Side-chain replacements in a minibinder against an MsnO8 family oxidoreductase

The target is an MsnO8 family LLM class oxidoreductase from Actinomycetes, possibly one domain of it.

Target sequence: MRISLLDRSRTRAGRDEQAALADSVERAVAAEQLGYHRFWVAEHHTVPGIASGAPAVLLAAIGQRTERIRLGSGGVMLPNHRPLVVAEQFLMLEALTPGRIDLGLGRSLGFTAPVREALGRTEASTEDFAAEVGQVRDLLEGTAPLTARPVATEPPPMHLLATGAGLGIAARL

Starting binder sequence: SDSIVIVRHEDGTVTVTYRGEEFTFNPKDPKEIKKMLKWLKERGVNARVVIGDNGSVLLEIINEKSPTDIVVDLDQ

Predicted structure:
């Protein structure tokens, strides 16, 4: 049975948020040495003690320090982003770290109204999320009206984060 | 104990054991996954499922006191 890690860049006792990012990178290096299958990173915004606002940035740093472990987002919270930019980021990650990138997508909004306002997204209907997932898929696969770059021979596989209510969306896709 | 034990059977079903209680489910059936997540929630365990476009089904056990969560492939 394959076992993986999902990292949140949470601070530990006696360490600050900057150290939590460095710790995430070192934890990924250690996870590879220990034989874990995947190391995924979360997305959170403005939460004290959690330094995980930009999954693609952290994954790029980890990709340069690891050789074989799969890397991915657990997940990019798609409502907080533009589908084209998400596709571009993960096509870039695939080019830099070939054959090792997973794109995990979630539906979560910012935890508070001020955060949701700052991210420019206050609602994420099931239908809107499904449409945006489809847009990302088409951009990654090269079948969208716009061509996201760099073009991949084998785009990153997508994963949907689901809880009870979200399982129906994942099953249709 | 407080550990979670996960076993995949030859018939493709999965058994989750926590504090001496078991729940067996088909990881390919969204309705059964939903019941499993509720069963864990009722026992104080937060979890979610990640579905891949390649058919993978992953169980994330959420631990808010750790920098990392464990993720287990249910259908490998």
């Amino acid at each position: 049975m394959r076992i993986s890690l999902l990292d949140r860049s949470r601070t530990r006792a006696g360490r600050d948020e900057q150290a939590a990012l460095a710790d995430s990178v070192e934890r990924a290096v250690a996870a590879e040495q220990l034989g874990y299958h995947r190391f995924w990173v979360a997305e959170h915004h403005t939460v004290p003690g959690i330094a995980s606002g930009a999954p693609a940035v952290l994954l790029a740093a980890i990709g340069q320090r690891t050789e074989r472990i799969r890397l991915g987002s657990g997940g990019v919270m798609l409502p907080n982003h533009r589908p084209l930019v998400v596709a571009e980021q993960f096509l870039m990650l695939e080019a830099l770290t070939p054959g090792r990138i997973d794109l995990g997508l979630g539906r979560s909004l910012g935890f508070t109204a001020p955060v949701r306002e700052a991210l420019g997204r206050t609602e994420a209907s099931t239908e809107d999320f499904a449409a945006e997932v489809g847009q990302v898929r088409d951009l990654l696969e090269g079948t969208a009206p716009l061509t996201a770059r760099p073009v991949a021979t084998e785009p990153p596989p997508m994963h949907l984060l689901a809880t009870g209510a979200g399982l129906g969306i994942a099953a249709r896709l | 104990s407080d550990s979670i034990v996960i076993v995949r059977h030859e018939d493709g079903t999965v058994t989750v054991t926590y504090r001496g209680e078991e729940f067996t489910f088909n990881p390919k059936d969204p309705k059964e996954i939903k019941k499993m997540l509720k069963w864990l929630k009722e026992r104080g365990v937060n979890a979610r499922v990640v579905i891949g476009d390649n058919g993978s089904v992953l169980l994330e056990i959420i631990n808010e006191k750790s920098p990392t969560d464990i993720v287990v492939d249910l259908d490998q």

The structures and binding effects here are all model predictions, and experiments might show something different.

1. We begin with two replacements in the binder, D53→E and D69→P. By the model, this variant is far less likely to bind than the starting design, which remains our baseline. Loop residue D53 hydrogen-bonds to the backbone of target M158, while D69, in strand 6, pairs its backbone with target L6 and forms a salt bridge with target R8. The variant has no reliable pose, so we can only infer the cause. Proline has neither a backbone NH nor a charge and probably suits position 69 poorly, but E53 may contribute too.

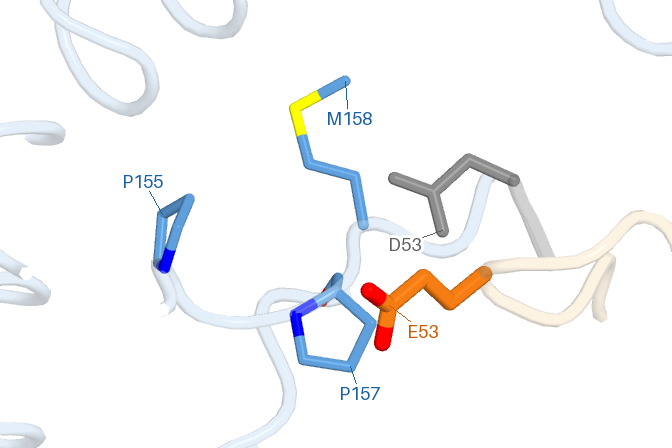
D53→E near target P155, P157 and M158, with the variant laid onto the baseline's pose, the old side chain gray, the new one orange and target residues blue. Only one of the repeated predictions is pictured each time, with dashes for its possible hydrogen bonds; some don't hold up in repeat predictions, and the text doesn't count them.

2. Next comes E60→R, in strand 5, which is computed to be favorable. Both side chains lie against target L6, but a salt bridge with target R8 gives way to two positive charges close together. Elsewhere, binder T68 shifts from target R27 toward L5 and L6, and binder R48 leaves target L161. These contacts do not readily explain the gain, since charge alone would argue against it. R60 joins the baseline.

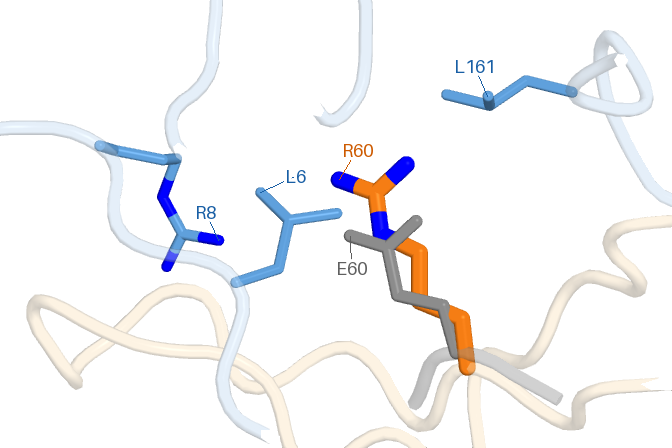
E60→R beside target L6, R8 and L161.

3. This step combines D69→M and V71→I in strand 6. The pair is computed to be strongly unfavorable and is dropped. In the baseline, these positions make backbone hydrogen bonds with target L6 and S4, respectively; the variant cannot be placed with confidence. Methionine cannot keep the salt bridge to target R8, and the larger isoleucine might crowd target S4, so either could be responsible.

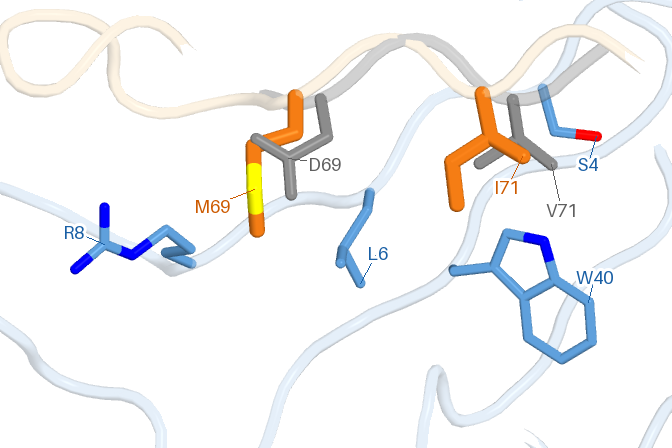
D69→M and V71→I with target S4, L6, R8 and W40.

4. Further along strand 6, D73→H makes the binder much less likely to bind, by the model. D73 lies against target R2, pairs with its backbone and forms a salt bridge with target R38. No dependable pose emerges for the histidine variant. Since this replacement stands alone, we can reasonably infer that a small acid suits these arginines better than a mostly neutral ring. D73 stays.

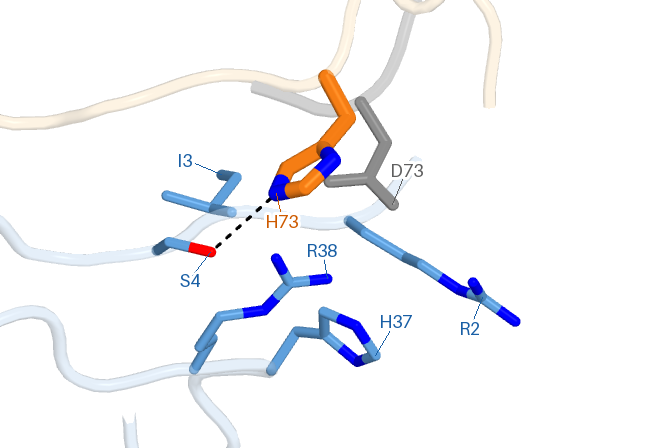
D73→H among target R2, S4, H37 and R38.

5. T68→P, in the same strand, is computed to be highly unfavorable, so the baseline keeps its threonine. T68 rests along target L5, L6 and D7, and with proline the binder's placement becomes uncertain. A plausible reading is that the ring distorts the strand just where its neighbors hydrogen-bond to the target's backbone.

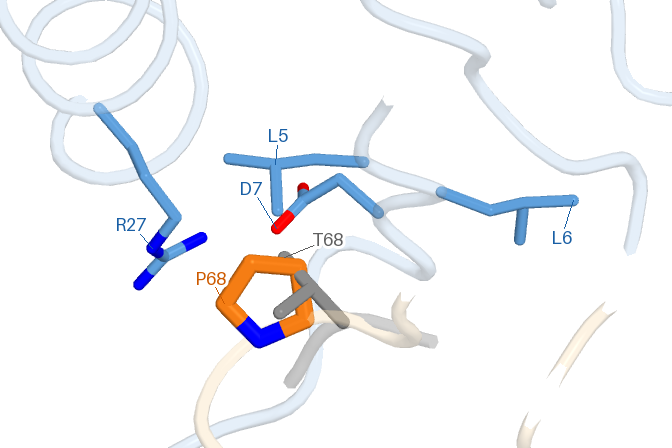
T68→P alongside target L5, L6, D7 and R27.

6. In the adjoining loop we have P67→A. By the model, the variant is far less likely to bind, and it is set aside. Alanine retains the backbone hydrogen bond with target R8 but loses proline's contact with target R27. Further away, binder V50 parts from target W40, and target R38 loses both its contact with binder L58 and its salt bridge with binder D73. Packing at position 67 may therefore help seat the wider interface.

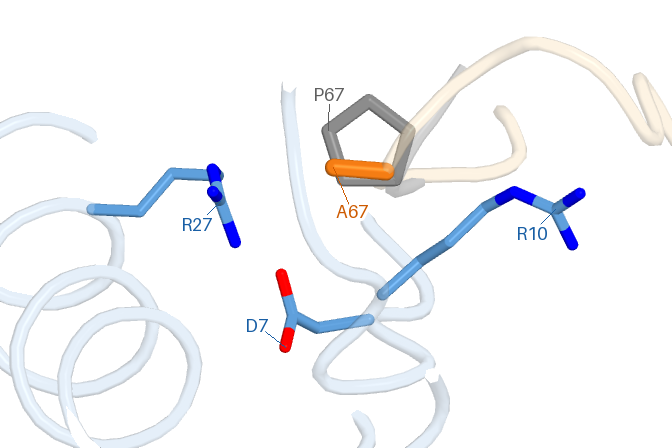
P67→A near target D7, R10 and R27.

7. Now I33→L in helix 1 comes with R48→A in strand 4. Together they make the binder more likely to bind, by the model, and both enter the baseline. I33 has no consistent target contact by this stage, whereas L33 meets target L167, one hydrophobic side chain against another. Position 48 only grazes target A162 and T163, before and after, and binder T68 loses touch with target L5. The leucine contact could explain the gain, but so could removing a long, little-used arginine.

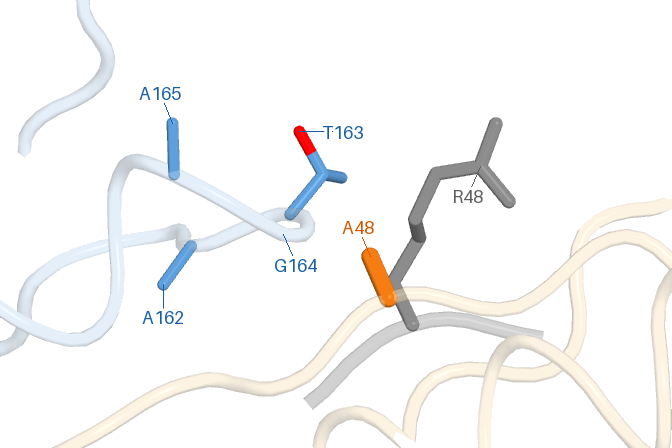
R48→A next to target A162, T163, G164 and A165.

8. The pair R60→W and D69→V, in strands 5 and 6, is computed to be very unfavorable. Tryptophan keeps the contact with target L6 and spreads onto target W40, G74 and L161. Valine touches target L6 and preserves the backbone bond to it, but gives up the salt bridge with target R8. Meanwhile binder V72 reaches target I3, and binder V49 leaves target L167. Every variant lacking D69 has fared much worse, which points to that acid, though each carries another replacement. The added packing is not enough here, and the baseline stands.

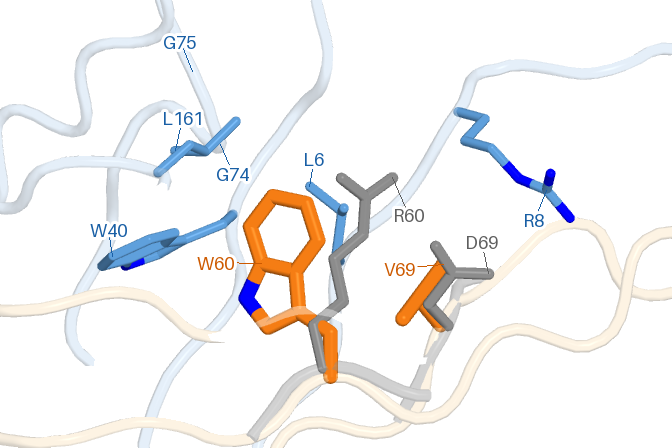
R60→W and D69→V with target L6, R8, W40, G74 and L161.

9. With G52→S in strand 4 and L58→V in strand 5, the binder is much less likely to bind, by the model. Serine lies against target H159, which glycine only brushes, but the hydrogen bond from binder S56 to that histidine disappears. L58 reaches target R38 and W40, while the shorter valine hardly meets R38. Binder Q76 gains a hydrogen bond to target R2. Lost packing at 58 or crowding at 52 could account for the result, and neither replacement is kept.

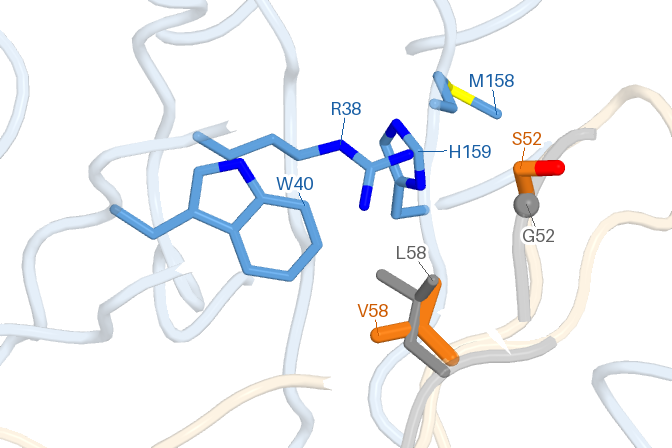
G52→S and L58→V beside target R38, W40, M158 and H159.

10. R8→N, in the binder's own first strand, is computed to be roughly neutral. Both arginine and asparagine only skim target M1, so there is probably little to gain or lose. The baseline is unchanged.

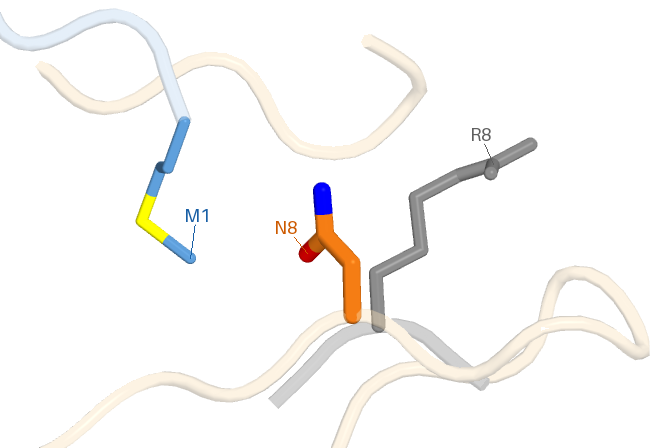
Binder R8→N near target M1.

11. This step pairs R60→Q in strand 5 with S66→D in the following loop. The variant is about as likely to bind as the baseline, by the model, and is not adopted. Glutamine stays against target L6 and removes the positive charge beside target R8. Position 66 keeps its backbone hydrogen bond to that arginine, and binder T68 picks up target R27. Arginine thus seems dispensable at 60, unless the two replacements offset each other.

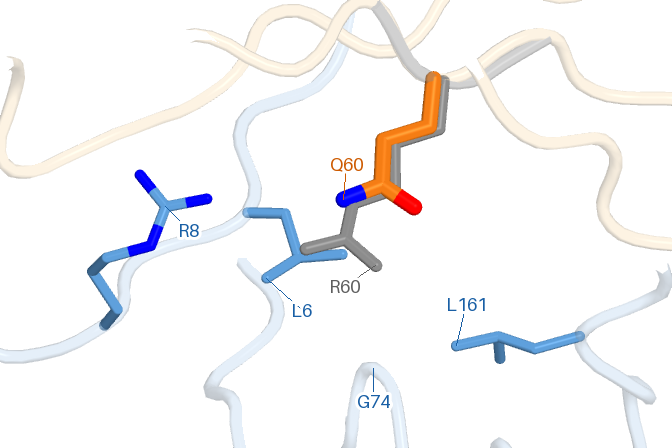
R60→Q with target L6, R8, G74 and L161.

12. D53→L, in the loop after strand 4, is computed to be favorable. Leucine preserves the backbone pairing and packing with target M158. It gives up aspartate's additional hydrogen bond there and the contact with target P157, and reaches target L160 instead. Binder I51 also gains a contact with target L167. These methionine and leucine side chains are nonpolar, so covering them with leucine probably costs less than drawing an acid out of water. L53 is carried forward.

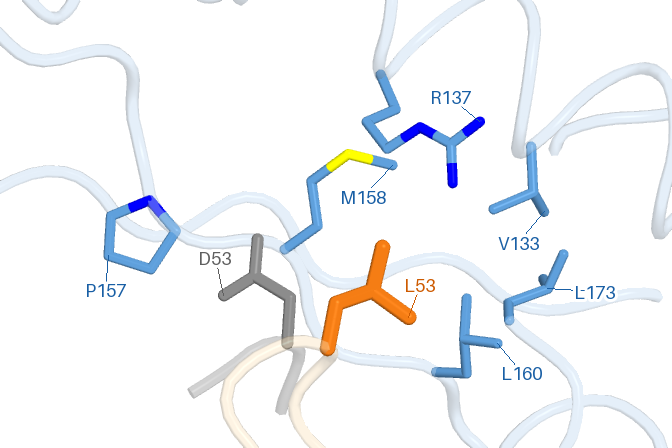
D53→L among target V133, R137, P157, M158, L160 and L173.

13. Back in strand 4, A48→G leaves the binder about equally likely to bind, by the model. Either residue makes only glancing contact with target A162, suggesting that the methyl group adds little. The baseline retains A48.

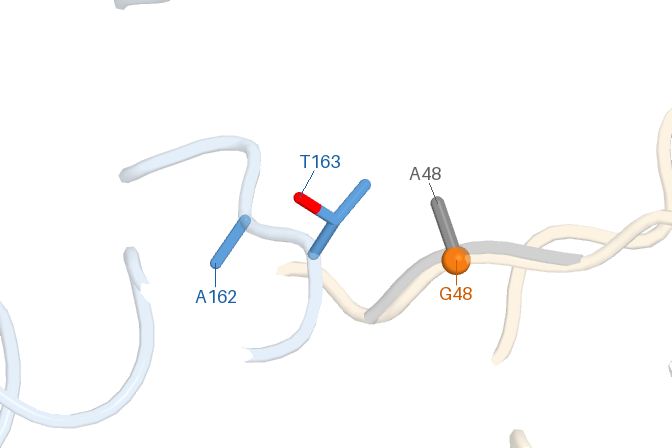
A48→G beside target A162 and T163.

14. The loop replacement P67→L is computed to make little difference, and proline stays. Leucine loses the backbone hydrogen bond with target R8, but still meets target R27 and adds target R10 and R12, whose long side chains offer nonpolar surface. Recall that alanine keeps the bond, loses R27 and fares far worse. The comparison suggests that side-chain packing matters more here than that hydrogen bond.

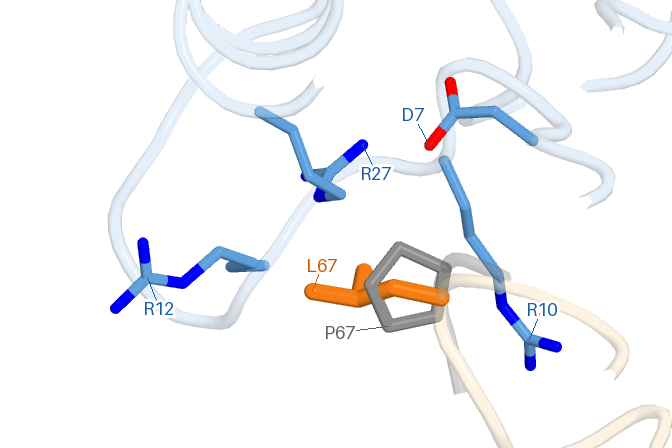
P67→L near target D7, R10, R12 and R27.

15. For I51→L, in strand 4, the computed effect is essentially neutral. Both isomers pair with the backbone of target L160 and nestle against target L167 and A170. This hydrophobic patch appears to accept either branching pattern, and I51 remains in the baseline.

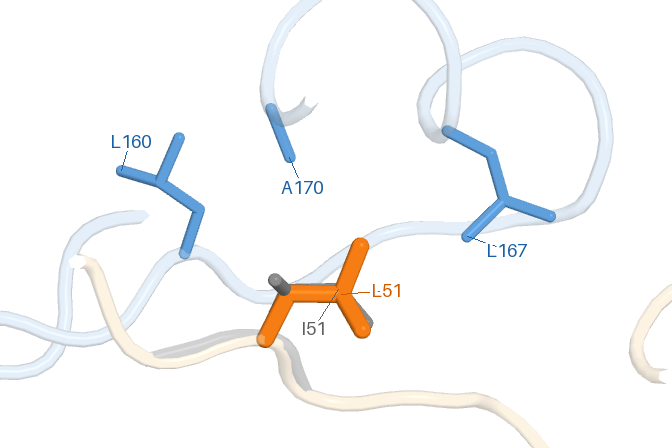
I51→L with target L160, L167 and A170.

16. K34→E reverses a charge in helix 1. By the model, binding is about as likely as before, so K34 stays. Both residues lean on target L167, and binder L53 gains a contact with target R137. Position 34 presumably touches the leucine through its hydrocarbon portion, making the sign of the charge unimportant.

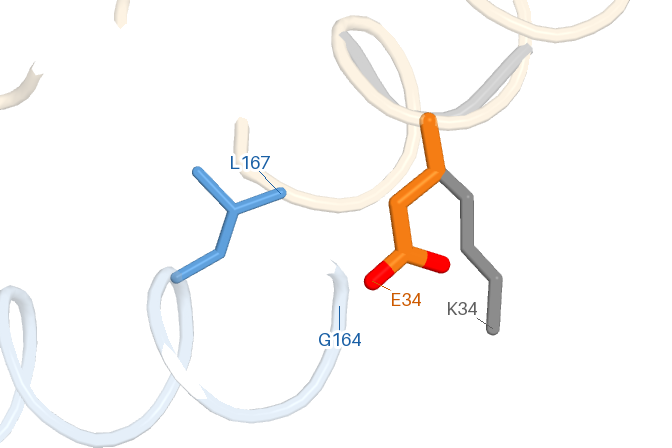
K34→E next to target G164 and L167.

17. P30→V in helix 1 is combined with I51→L in strand 4, and the pair is computed to be neither favorable nor unfavorable. Where proline scarcely reaches target L167, valine contacts both it and target A171. L51 keeps isoleucine's interactions and also reaches A171. The contacts do not explain why this extra packing brings no gain, and the baseline holds.

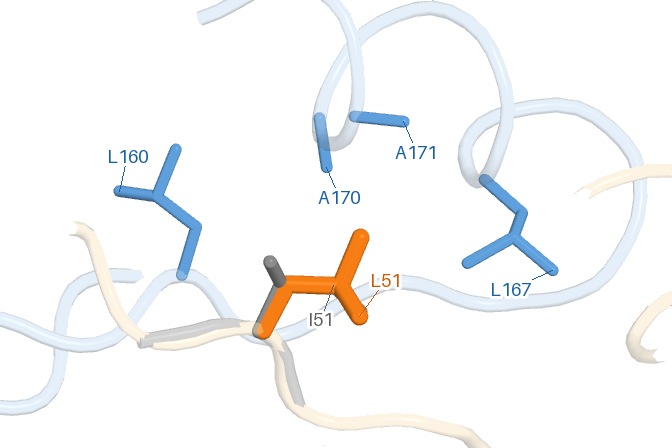
I51→L beside target L160, L167, A170 and A171.

The best design is the baseline from step 12, carrying I33→L, R48→A, D53→L and E60→R. By the model, it is far more likely to bind than the starting design.

Final binder sequence: SDSIVIVRHEDGTVTVTYRGEEFTFNPKDPKELKKMLKWLKERGVNAAVVIGLNGSVLLRIINEKSPTDIVVDLDQ

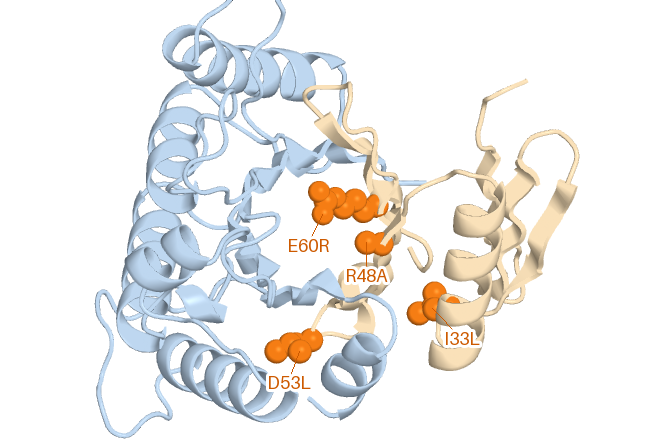
The whole final complex, with the target pale blue, the binder pale orange and the side chains that differ from the start as orange spheres.

So what does this target want from a binder? The predictions favor backbone pairing along two stretches: binder 67, 69, 71 and 73 against the target segment from R2 to R8, and binder 49, 51 and 53 against target M158 to A162. Along the first, they favor acids facing the target's arginines, with D73 at target R38 and, less certainly, D69 at target R8. They also favor keeping T68, and a residue at 67 that reaches target R27, such as proline or leucine.

Along the second stretch, the predictions favor hydrophobic side chains: leucine at 53 against target M158 and L160, isoleucine or leucine at 51, and leucine at 33 near target L167, tested together with a small residue at 48. Between the stretches, binder V50 and L58 cover target W40 in the best design. Position 60 does better with arginine than glutamate, and glutamine appears acceptable. Binder positions 8, 30 and 34 tolerate the replacements tried.

The predictions argue against proline in strand 6, alanine at 67 and histidine at 73. From combined replacements only, they also counsel caution about removing D69, enlarging G52 or V71, shortening L58 or placing tryptophan at 60. Added contacts alone are no guarantee of better predicted binding.